# Redesigning a nanobody against a PepSY domain-containing protein

The target is a PepSY domain-containing protein from Rhodobacterales.

Target sequence: MSRRDYERAQQAIQRGQARPLREVLTRVQASHPGTVIRVGFSSDGGSFRVLTVNNSGAVVSVRVDAASGRITGAQAC

Starting nanobody sequence: QVQLQESGGGLVQPGGSLRLSCAASGLTFSTYAMGWFRQAPGKEREFVAMITAGDGITDYADSVKGRFTISRDNGKNTVYLQMDSLKPEDTAVYYCAASSLNIGSSLLKLLADSWGQGTQVTVSS

Here is the predicted structure of the unmutated complex.
Amino acid sequence: MSRRDYERAQQAIQRGQARPLREVLTRVQASHPGTVIRVGFSSDGGSFRVLTVNNSGAVVSVRVDAASGRITGAQAC
Amino acid sequence: QVQLQESGGGLVQPGGSLRLSCAASGLTFSTYAMGWFRQAPGKEREFVAMITAGDGITDYADSVKGRFTISRDNGKNTVYLQMDSLKPEDTAVYYCAASSLNIGSSLLKLLADSWGQGTQVTVSS
């Protein structure tokens, strides 16, 4: 995650427009165990995209609704 | 709150060795990713090494590969950095970091739950 994207996400979190990043990542890792290697915050501030590497070495891209913190999809890469 | 305490720093000649320790309290240590960072005067804190929770996968900065070894002892809640073949450019304050999230090295600086106070390593020619 770039520093700029991190700062944008933190501002959205402070305004109550996104769930805290640690909460988001905790939920993702509970549903998709593995190592988080990348986090993106969409340009419109509506979603996070989390790339995780599972125990078999596959990369999974997980979409999270920023406001609710709910996982809205997951896709193998 | 998680508390981290580094030790083992000091003054050493080029080519020498040091072993840093980081003792952790207030956490379930075995579930934490652990890492080492360093900061030389006037520079940003930079990644040195990390070890994941669980499977113990290690990662290193290119500048220290082959010279530094990270390890952990979950029974003692301690992570170590064995530093061999030290160079003057390794001179820095070394910081321990911990994260409750299973994250890669690129995210640890941003997402660490706790940092230690630092231990000085000085490699003088």

All structures here are computed models, and whether a change helped, hurt or left binding alone was likewise judged by computation, not measured.

## L107V and L110T

This candidate carried two substitutions in the binder's CDR3 loop, L107V and L110T. It was predicted to be damaging, so the parent sequence stayed as it was. In the parent, L107 lay against target V36, I37 and V39, and L110 against target Y6. With the changes, the model no longer placed the binder reliably, so no new contacts can be read. Lost hydrophobic bulk is a plausible reason, since valine is smaller than leucine and threonine is also more polar.

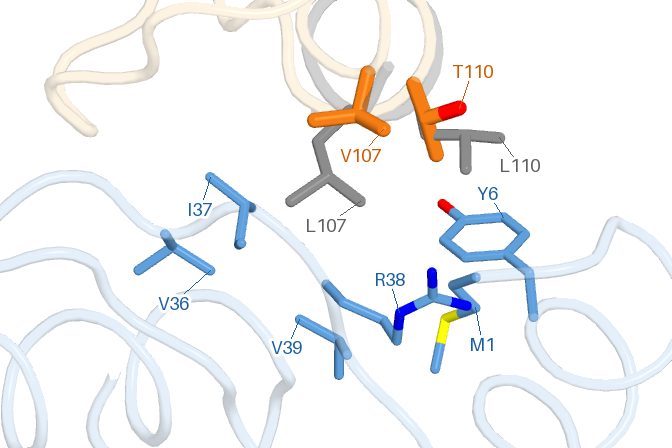
Binder L107V and L110T beside target Y6, V36, I37 and V39, with the old side chains gray, the new ones orange, the target's residues blue, and the variant laid onto the earlier pose. In every panel, a dashed line is a polar contact in that particular model; the discussion ignores those that don't recur across predictions.

## I103F and L110S

I103F and L110S, both in CDR3, made a candidate that underperformed the parent sequence in silico by a wide margin, and neither was kept. I103 had only grazed target T35 and V36, while L110 had rested on target Y6. The new complex had no dependable placement. Serine is small and polar, which probably suits the spot beside Y6 poorly, but the effect of F103 cannot be separated from it.

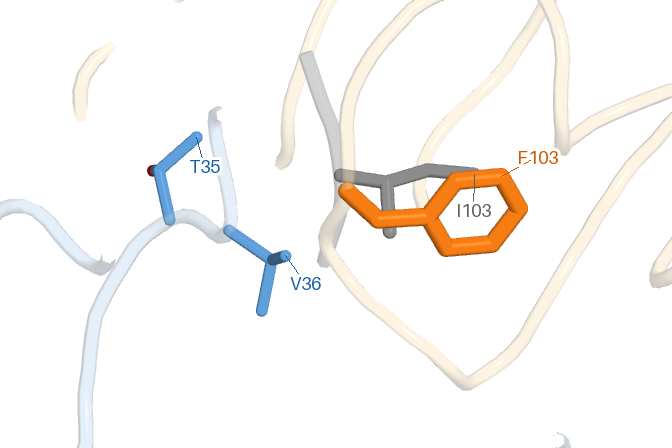
Binder I103F near target T35 and V36.

## N102S and L107R

The next candidate joined N102S to L107R in CDR3. Predicted affinity was far lower, and the parent sequence was retained. N102 had been a hub: its backbone hydrogen-bonded to target Q29 and to the backbone of V36, and its side chain to T35 and the backbone of G34. L107 had covered the hydrophobic strand residues V36, I37 and V39. Neither new residue could be located with confidence. Putting a charged arginine against that hydrophobic patch is a likely cost, though N102S may have contributed.

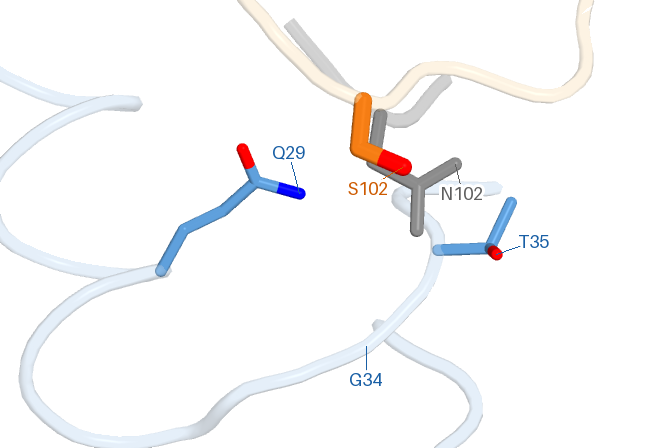
Binder N102S beside target Q29, G34 and T35.

## S106L and D113T

S106L and D113T, again in CDR3, were together predicted to diminish binding severely, and the parent sequence went on unchanged. The S106 side chain had hydrogen-bonded to the backbone of target I37, and D113 had formed a salt bridge with target R22. The altered complex could not be modelled with confidence. Leucine cannot make a side-chain hydrogen bond and threonine carries no charge, so both interactions were probably lost. Which loss mattered more is unknown.

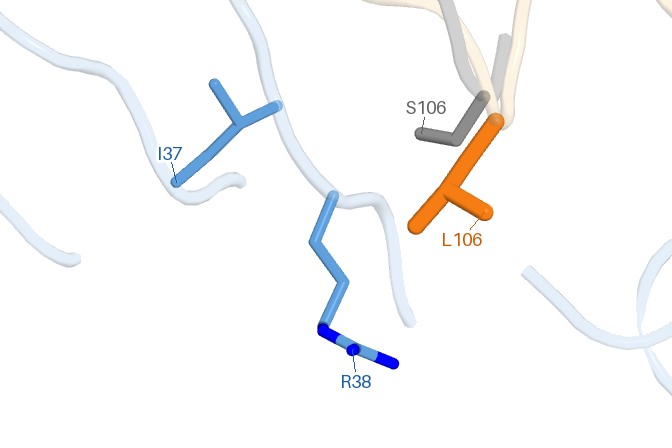
Binder S106L beside target I37 and R38.

## N102V and D113E

With N102V and D113E in CDR3, the candidate was predicted to be tolerated, scoring about level with the parent sequence, which remained the reference. V102 kept the backbone hydrogen bonds to target Q29 and V36 and lay against Q29 and T35, but the side-chain hydrogen bonds to T35 and G34 were gone. E113 preserved the salt bridge with target R22. Binder K109 also no longer sat near the like-charged target R3. The retained acid and backbone bonds may account for the even result.

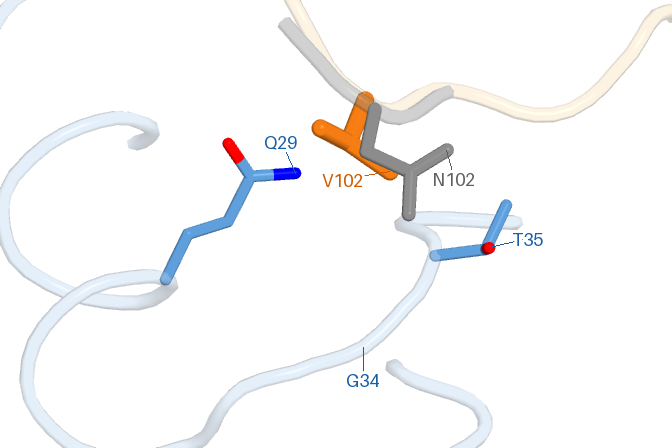
Binder N102V beside target Q29, G34 and T35.

## L101M and L110I

L101M and L110I exchanged one hydrophobic CDR3 residue for another at each site. The candidate was inferior by the score, and the parent sequence was kept. L101 had packed against target L25, and L110 against target Y6. The replacements had no reliable position in the model. Hydrophobicity alone does not explain the drop; side-chain shape may matter, but the contacts do not settle it.

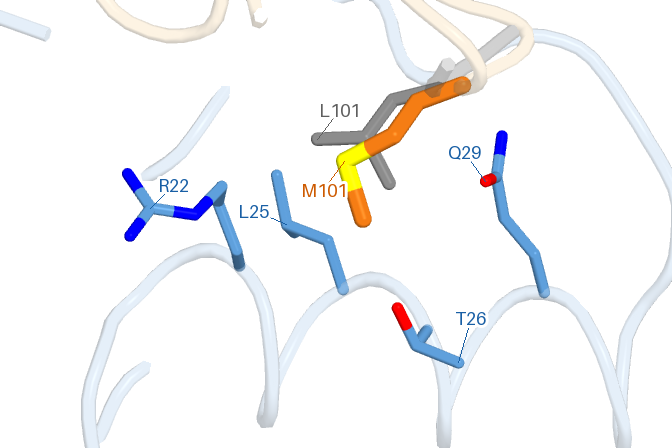
Binder L101M beside target R22, L25, T26 and Q29.

## N102Y and L107Y

Two tyrosines entered CDR3 here, as N102Y and L107Y. The candidate was predicted to be strongly damaging, and the parent sequence held. The changes replaced the hydrogen-bonding N102, next to target Q29, G34, T35 and V36, and the leucine covering V36, I37 and V39. No trustworthy arrangement emerged for either tyrosine. Two bulky aromatic rings may simply have been too large for these sites, but the pair cannot say which was worse.

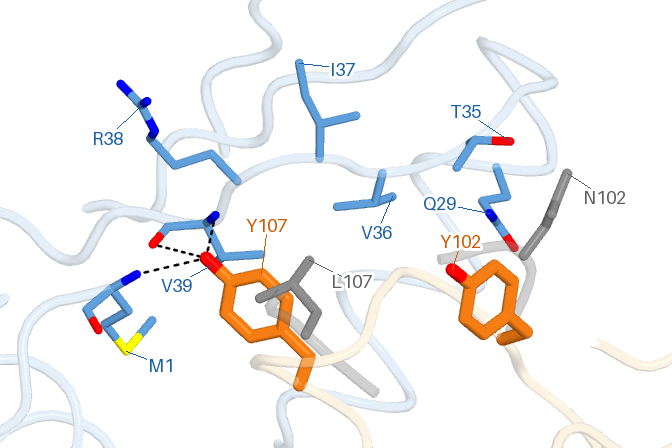
Binder N102Y and L107Y beside target Q29, T35, V36, I37 and V39.

## L107Y and A112D

L107Y appeared again, now with A112D, also in CDR3. In silico this candidate fell far below the parent sequence, which was left untouched. L107 had packed on target V36, I37 and V39, whereas A112 had only skimmed target R22. The new contacts could not be resolved. An acid near R22 might have been expected to help by charge, yet it did not rescue the combination. Tyrosine's size is again a possible reason.

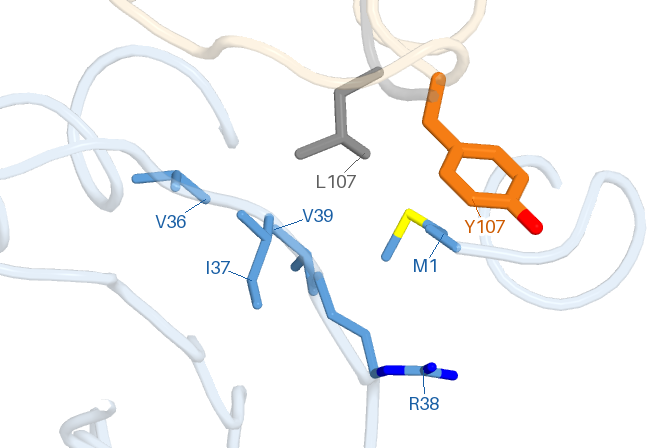
Binder L107Y beside target V36, I37 and V39, with the variant laid onto the earlier pose.

## L101D and I103L

The CDR3 substitutions L101D and I103L gave a candidate whose predicted affinity was much lower, so neither was carried forward. L101 had sat on target L25, and I103 had lightly touched T35 and V36. The modelled complex lost its confident placement. Aspartate would set a charge against a hydrophobic leucine, a probable penalty, while the part played by L103 remains open.

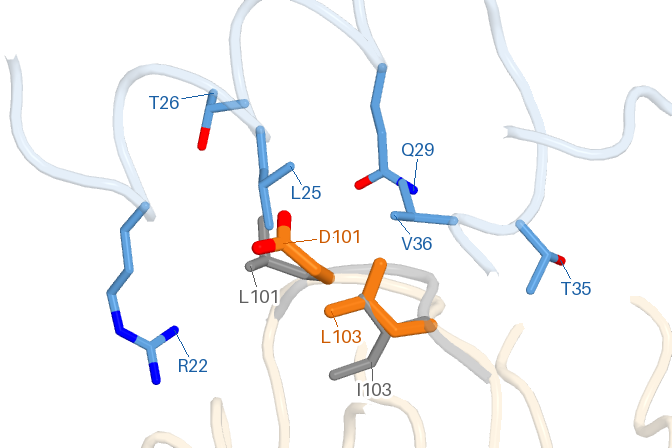
Binder L101D and I103L beside target L25, T35 and V36, with the variant laid onto the earlier pose.

## L101I and I103V

L101I and I103V, at the same two CDR3 positions, made a candidate that outperformed the parent sequence in silico. Both were carried forward into a new parent. I101 still packed on target L25 and now also on R22, while V103 kept the same faint contact with T35 and V36. The added packing on R22 may have helped, but the two substitutions were not tested apart.

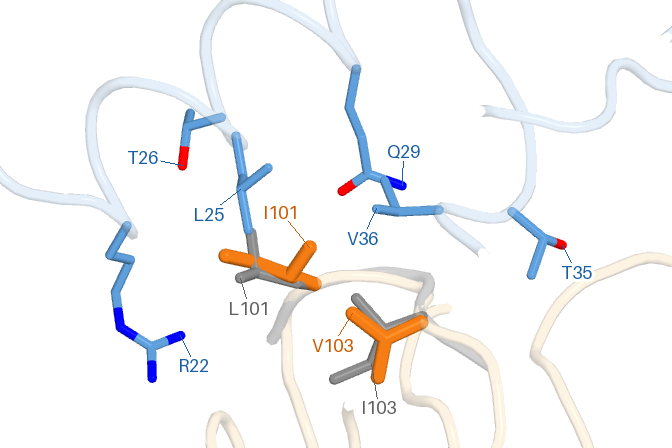
Binder L101I and I103V beside target R22, L25, T35 and V36.

## G104I and L111F

On this new parent, G104I and L111F in CDR3 were predicted to reduce binding drastically, and neither was adopted. G104 had paired backbone to backbone with target V36. L111 had packed on target L21 and L25, with its backbone hydrogen-bonded to R22. The resulting pose was too uncertain to interpret. Isoleucine adds a bulky side chain where glycine has none, which may have disturbed the pairing with V36, but this candidate alone cannot clear L111F.

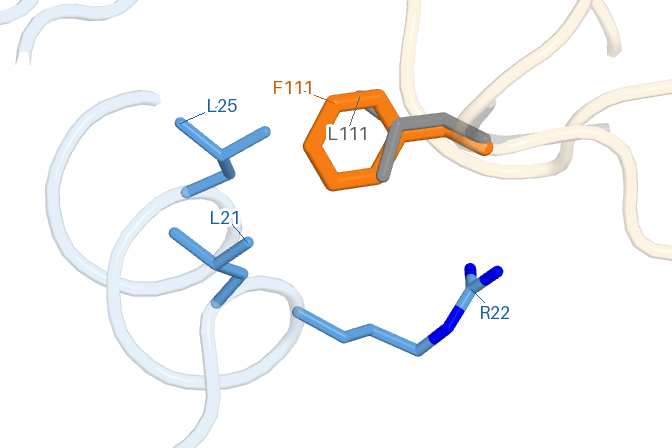
Binder L111F beside target L21, R22 and L25.

## T52V and L111I

T52V, in CDR2, was combined with L111I, in CDR3. The candidate was about equal to the parent sequence by the score, and the parent was kept. T52 had only brushed target T35, and V52 made no steady contact. I111 retained the packing on target L21 and L25 and the backbone hydrogen bond to R22. Leucine and isoleucine are similar in size and hydrophobicity, which fits the level result.

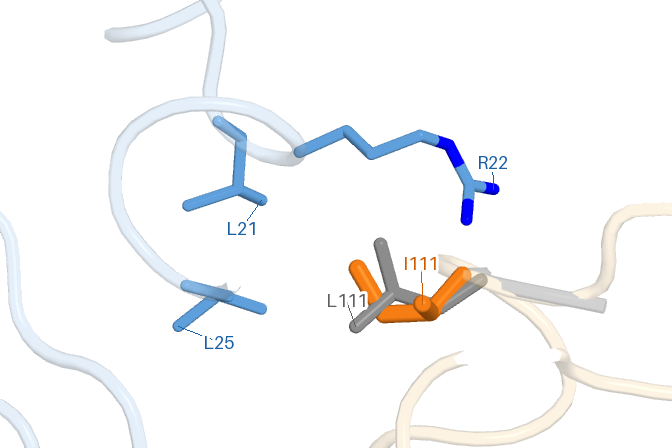
Binder L111I beside target L21, R22 and L25.

## D55V and L111F

D55V in CDR2 and L111F in CDR3 were predicted to be advantageous together, and both joined the parent sequence. Position 55 made no steady target contact before or after. F111 kept the packing on target L21 and L25 and the backbone hydrogen bond to R22. Phenylalanine's larger hydrophobic surface may suit the two leucines, although D55V could also have contributed. Since L111F was accepted here, G104I becomes the likelier culprit in the earlier pairing.

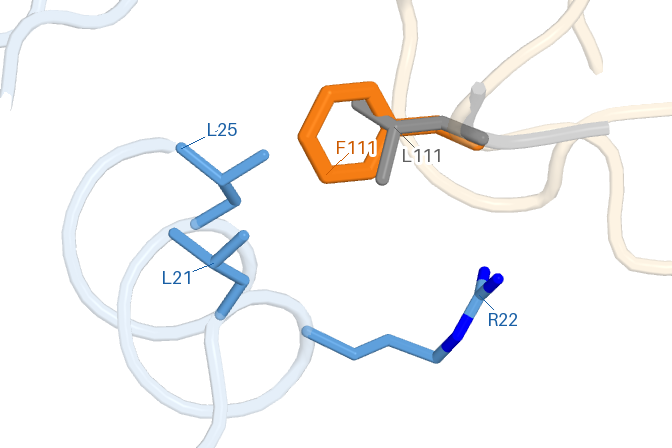
Binder L111F beside target L21, R22 and L25.

## N102L and L110D

N102L and L110D, both in CDR3, formed a candidate that was far inferior to the updated parent by the score, and they were dropped. N102 had hydrogen-bonded with target Q29, G34, T35 and V36, and L110 had packed on target Y6. No new contact could be assigned with confidence. A charged aspartate in place of the leucine facing Y6 is a likely problem, but N102L was not tested separately.

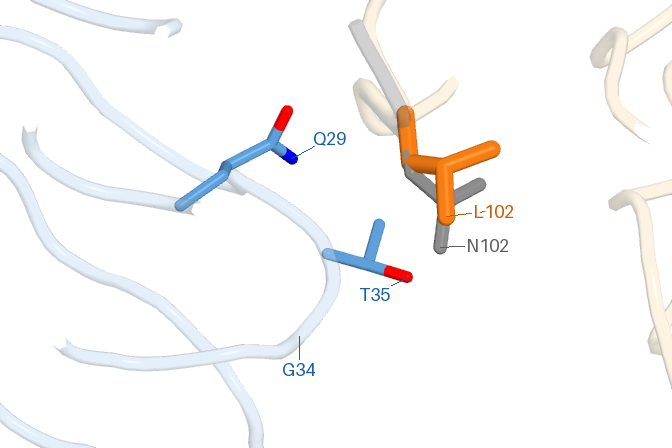
Binder N102L beside target Q29, G34 and T35.

## I101L and V103I

I101L and V103I returned both CDR3 positions to their starting residues. The candidate was predicted to diminish binding, so I101 and V103 stayed. L101 still packed on target R22 and L25, and I103 still barely met T35 and V36. The model even gained contacts: binder S100 hydrogen-bonded to R22, N102 packed on T35, and L107 on V39. The contacts therefore do not explain the loss.

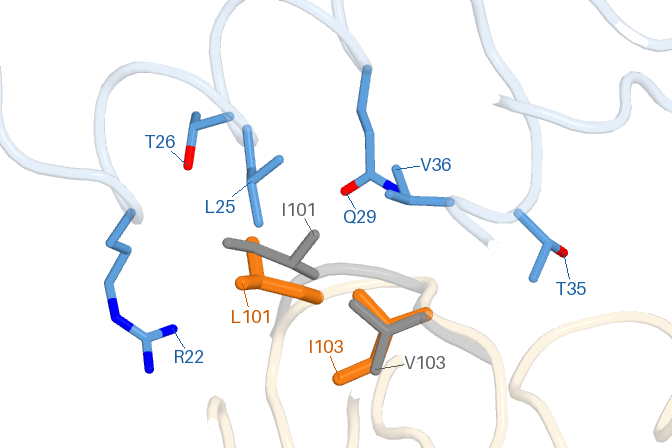
Binder I101L and V103I beside target R22, L25, T35 and V36.

## I57R and L108F

I57R in CDR2 and L108F in CDR3 gave a candidate with higher predicted affinity than the parent sequence, and both were carried forward. I57 had made no steady contact, whereas R57 lightly touched target T35, V53 and G57. Position 108 had no steady contact in either version. Arginine's longer side chain may account for the new touches, but they are slight, and the share owed to F108 is unknown.

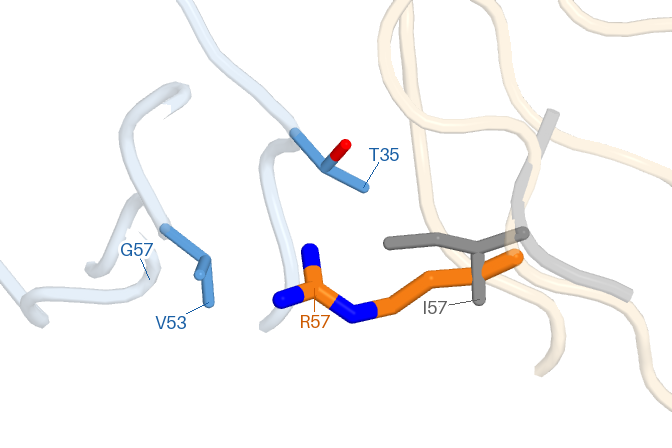
Binder I57R beside target T35, V53 and G57.

## K109R and A112I

K109R and A112I, two CDR3 substitutions, were predicted to be neutral together, and the parent sequence was not changed. Neither K109 nor R109 held a steady target contact, and both carry a positive charge. A112 had none either, while I112 just reached target R22. So little changed at the interface that an even result is unsurprising.

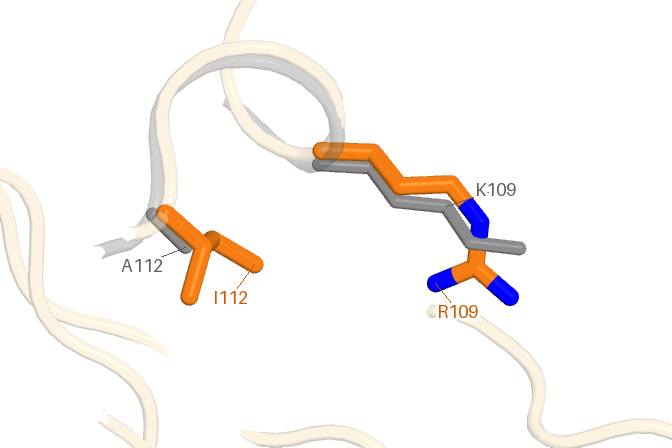
Binder K109R and A112I, with no target residue close enough to be drawn.

## I101L and V103I again

The same reversal, I101L with V103I, was made on the parent that now held R57 and F108. It was predicted to be heavily damaging, and I101 and V103 were kept. I101 had packed on target L25 and T26; L101 kept only L25. I103 matched V103's faint contact with T35 and V36. N102 gained packing on T35, and A112 a backbone hydrogen bond to R22. Losing T26 seems too small a change to explain so large a drop.

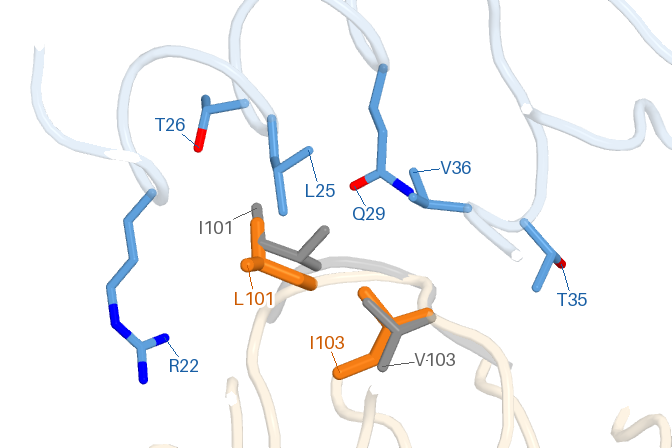
Binder I101L and V103I beside target L25, T26, T35 and V36.

## The best design

The best design carried D55V, I57R, L101I, I103V, L108F and L111F, and was predicted to be far superior to the starting nanobody.

Best nanobody sequence: QVQLQESGGGLVQPGGSLRLSCAASGLTFSTYAMGWFRQAPGKEREFVAMITAGVGRTDYADSVKGRFTISRDNGKNTVYLQMDSLKPEDTAVYYCAASSINVGSSLFKLFADSWGQGTQVTVSS

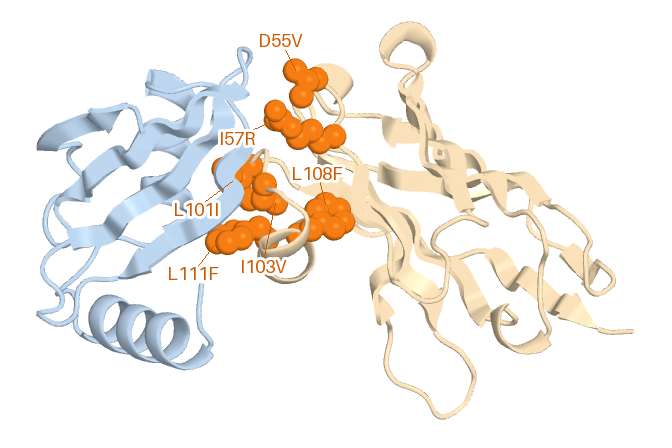
The whole final complex, with the target pale blue, the binder pale orange, and the side chains that differ from the start shown as orange spheres.

## What this target wants from a binder

The predictions favor a CDR3 that sets hydrophobic side chains against the target's hydrophobic patches and keeps its polar contacts in place.

Leucine is the safest choice at binder positions 107, facing target V36 and I37, and 110, facing Y6. Every replacement tried there lost ground, though always with a partner substitution. Position 111 wants a hydrophobic residue over target L21 and L25: isoleucine was tolerated, and phenylalanine was part of an improvement. At 101 and 103, isoleucine with valine was favored over leucine with isoleucine on every background compared, for reasons the contacts do not show.

Among the polar positions, 113 favors an acid facing target R22: glutamate was tolerated, while threonine failed alongside S106L. Keep S106 for its hydrogen bond to the backbone of I37, and G104 for its backbone pairing with V36, with the caution that each was changed only once, in a pair. Asparagine is the default at 102. Valine was tolerated there beside D113E, but serine, tyrosine and leucine all sat in failed pairs. S100, which hydrogen-bonds to R22 in the final model, was never varied.

Positions with little or no target contact, such as 52, 109 and 112, have more freedom, although A112D failed beside L107Y. Changes at 55, 57 and 108 accompanied gains that the contacts explain only weakly.

Above all, avoid charged or small polar residues at the hydrophobic positions 101, 107 and 110, and avoid tyrosine at 107.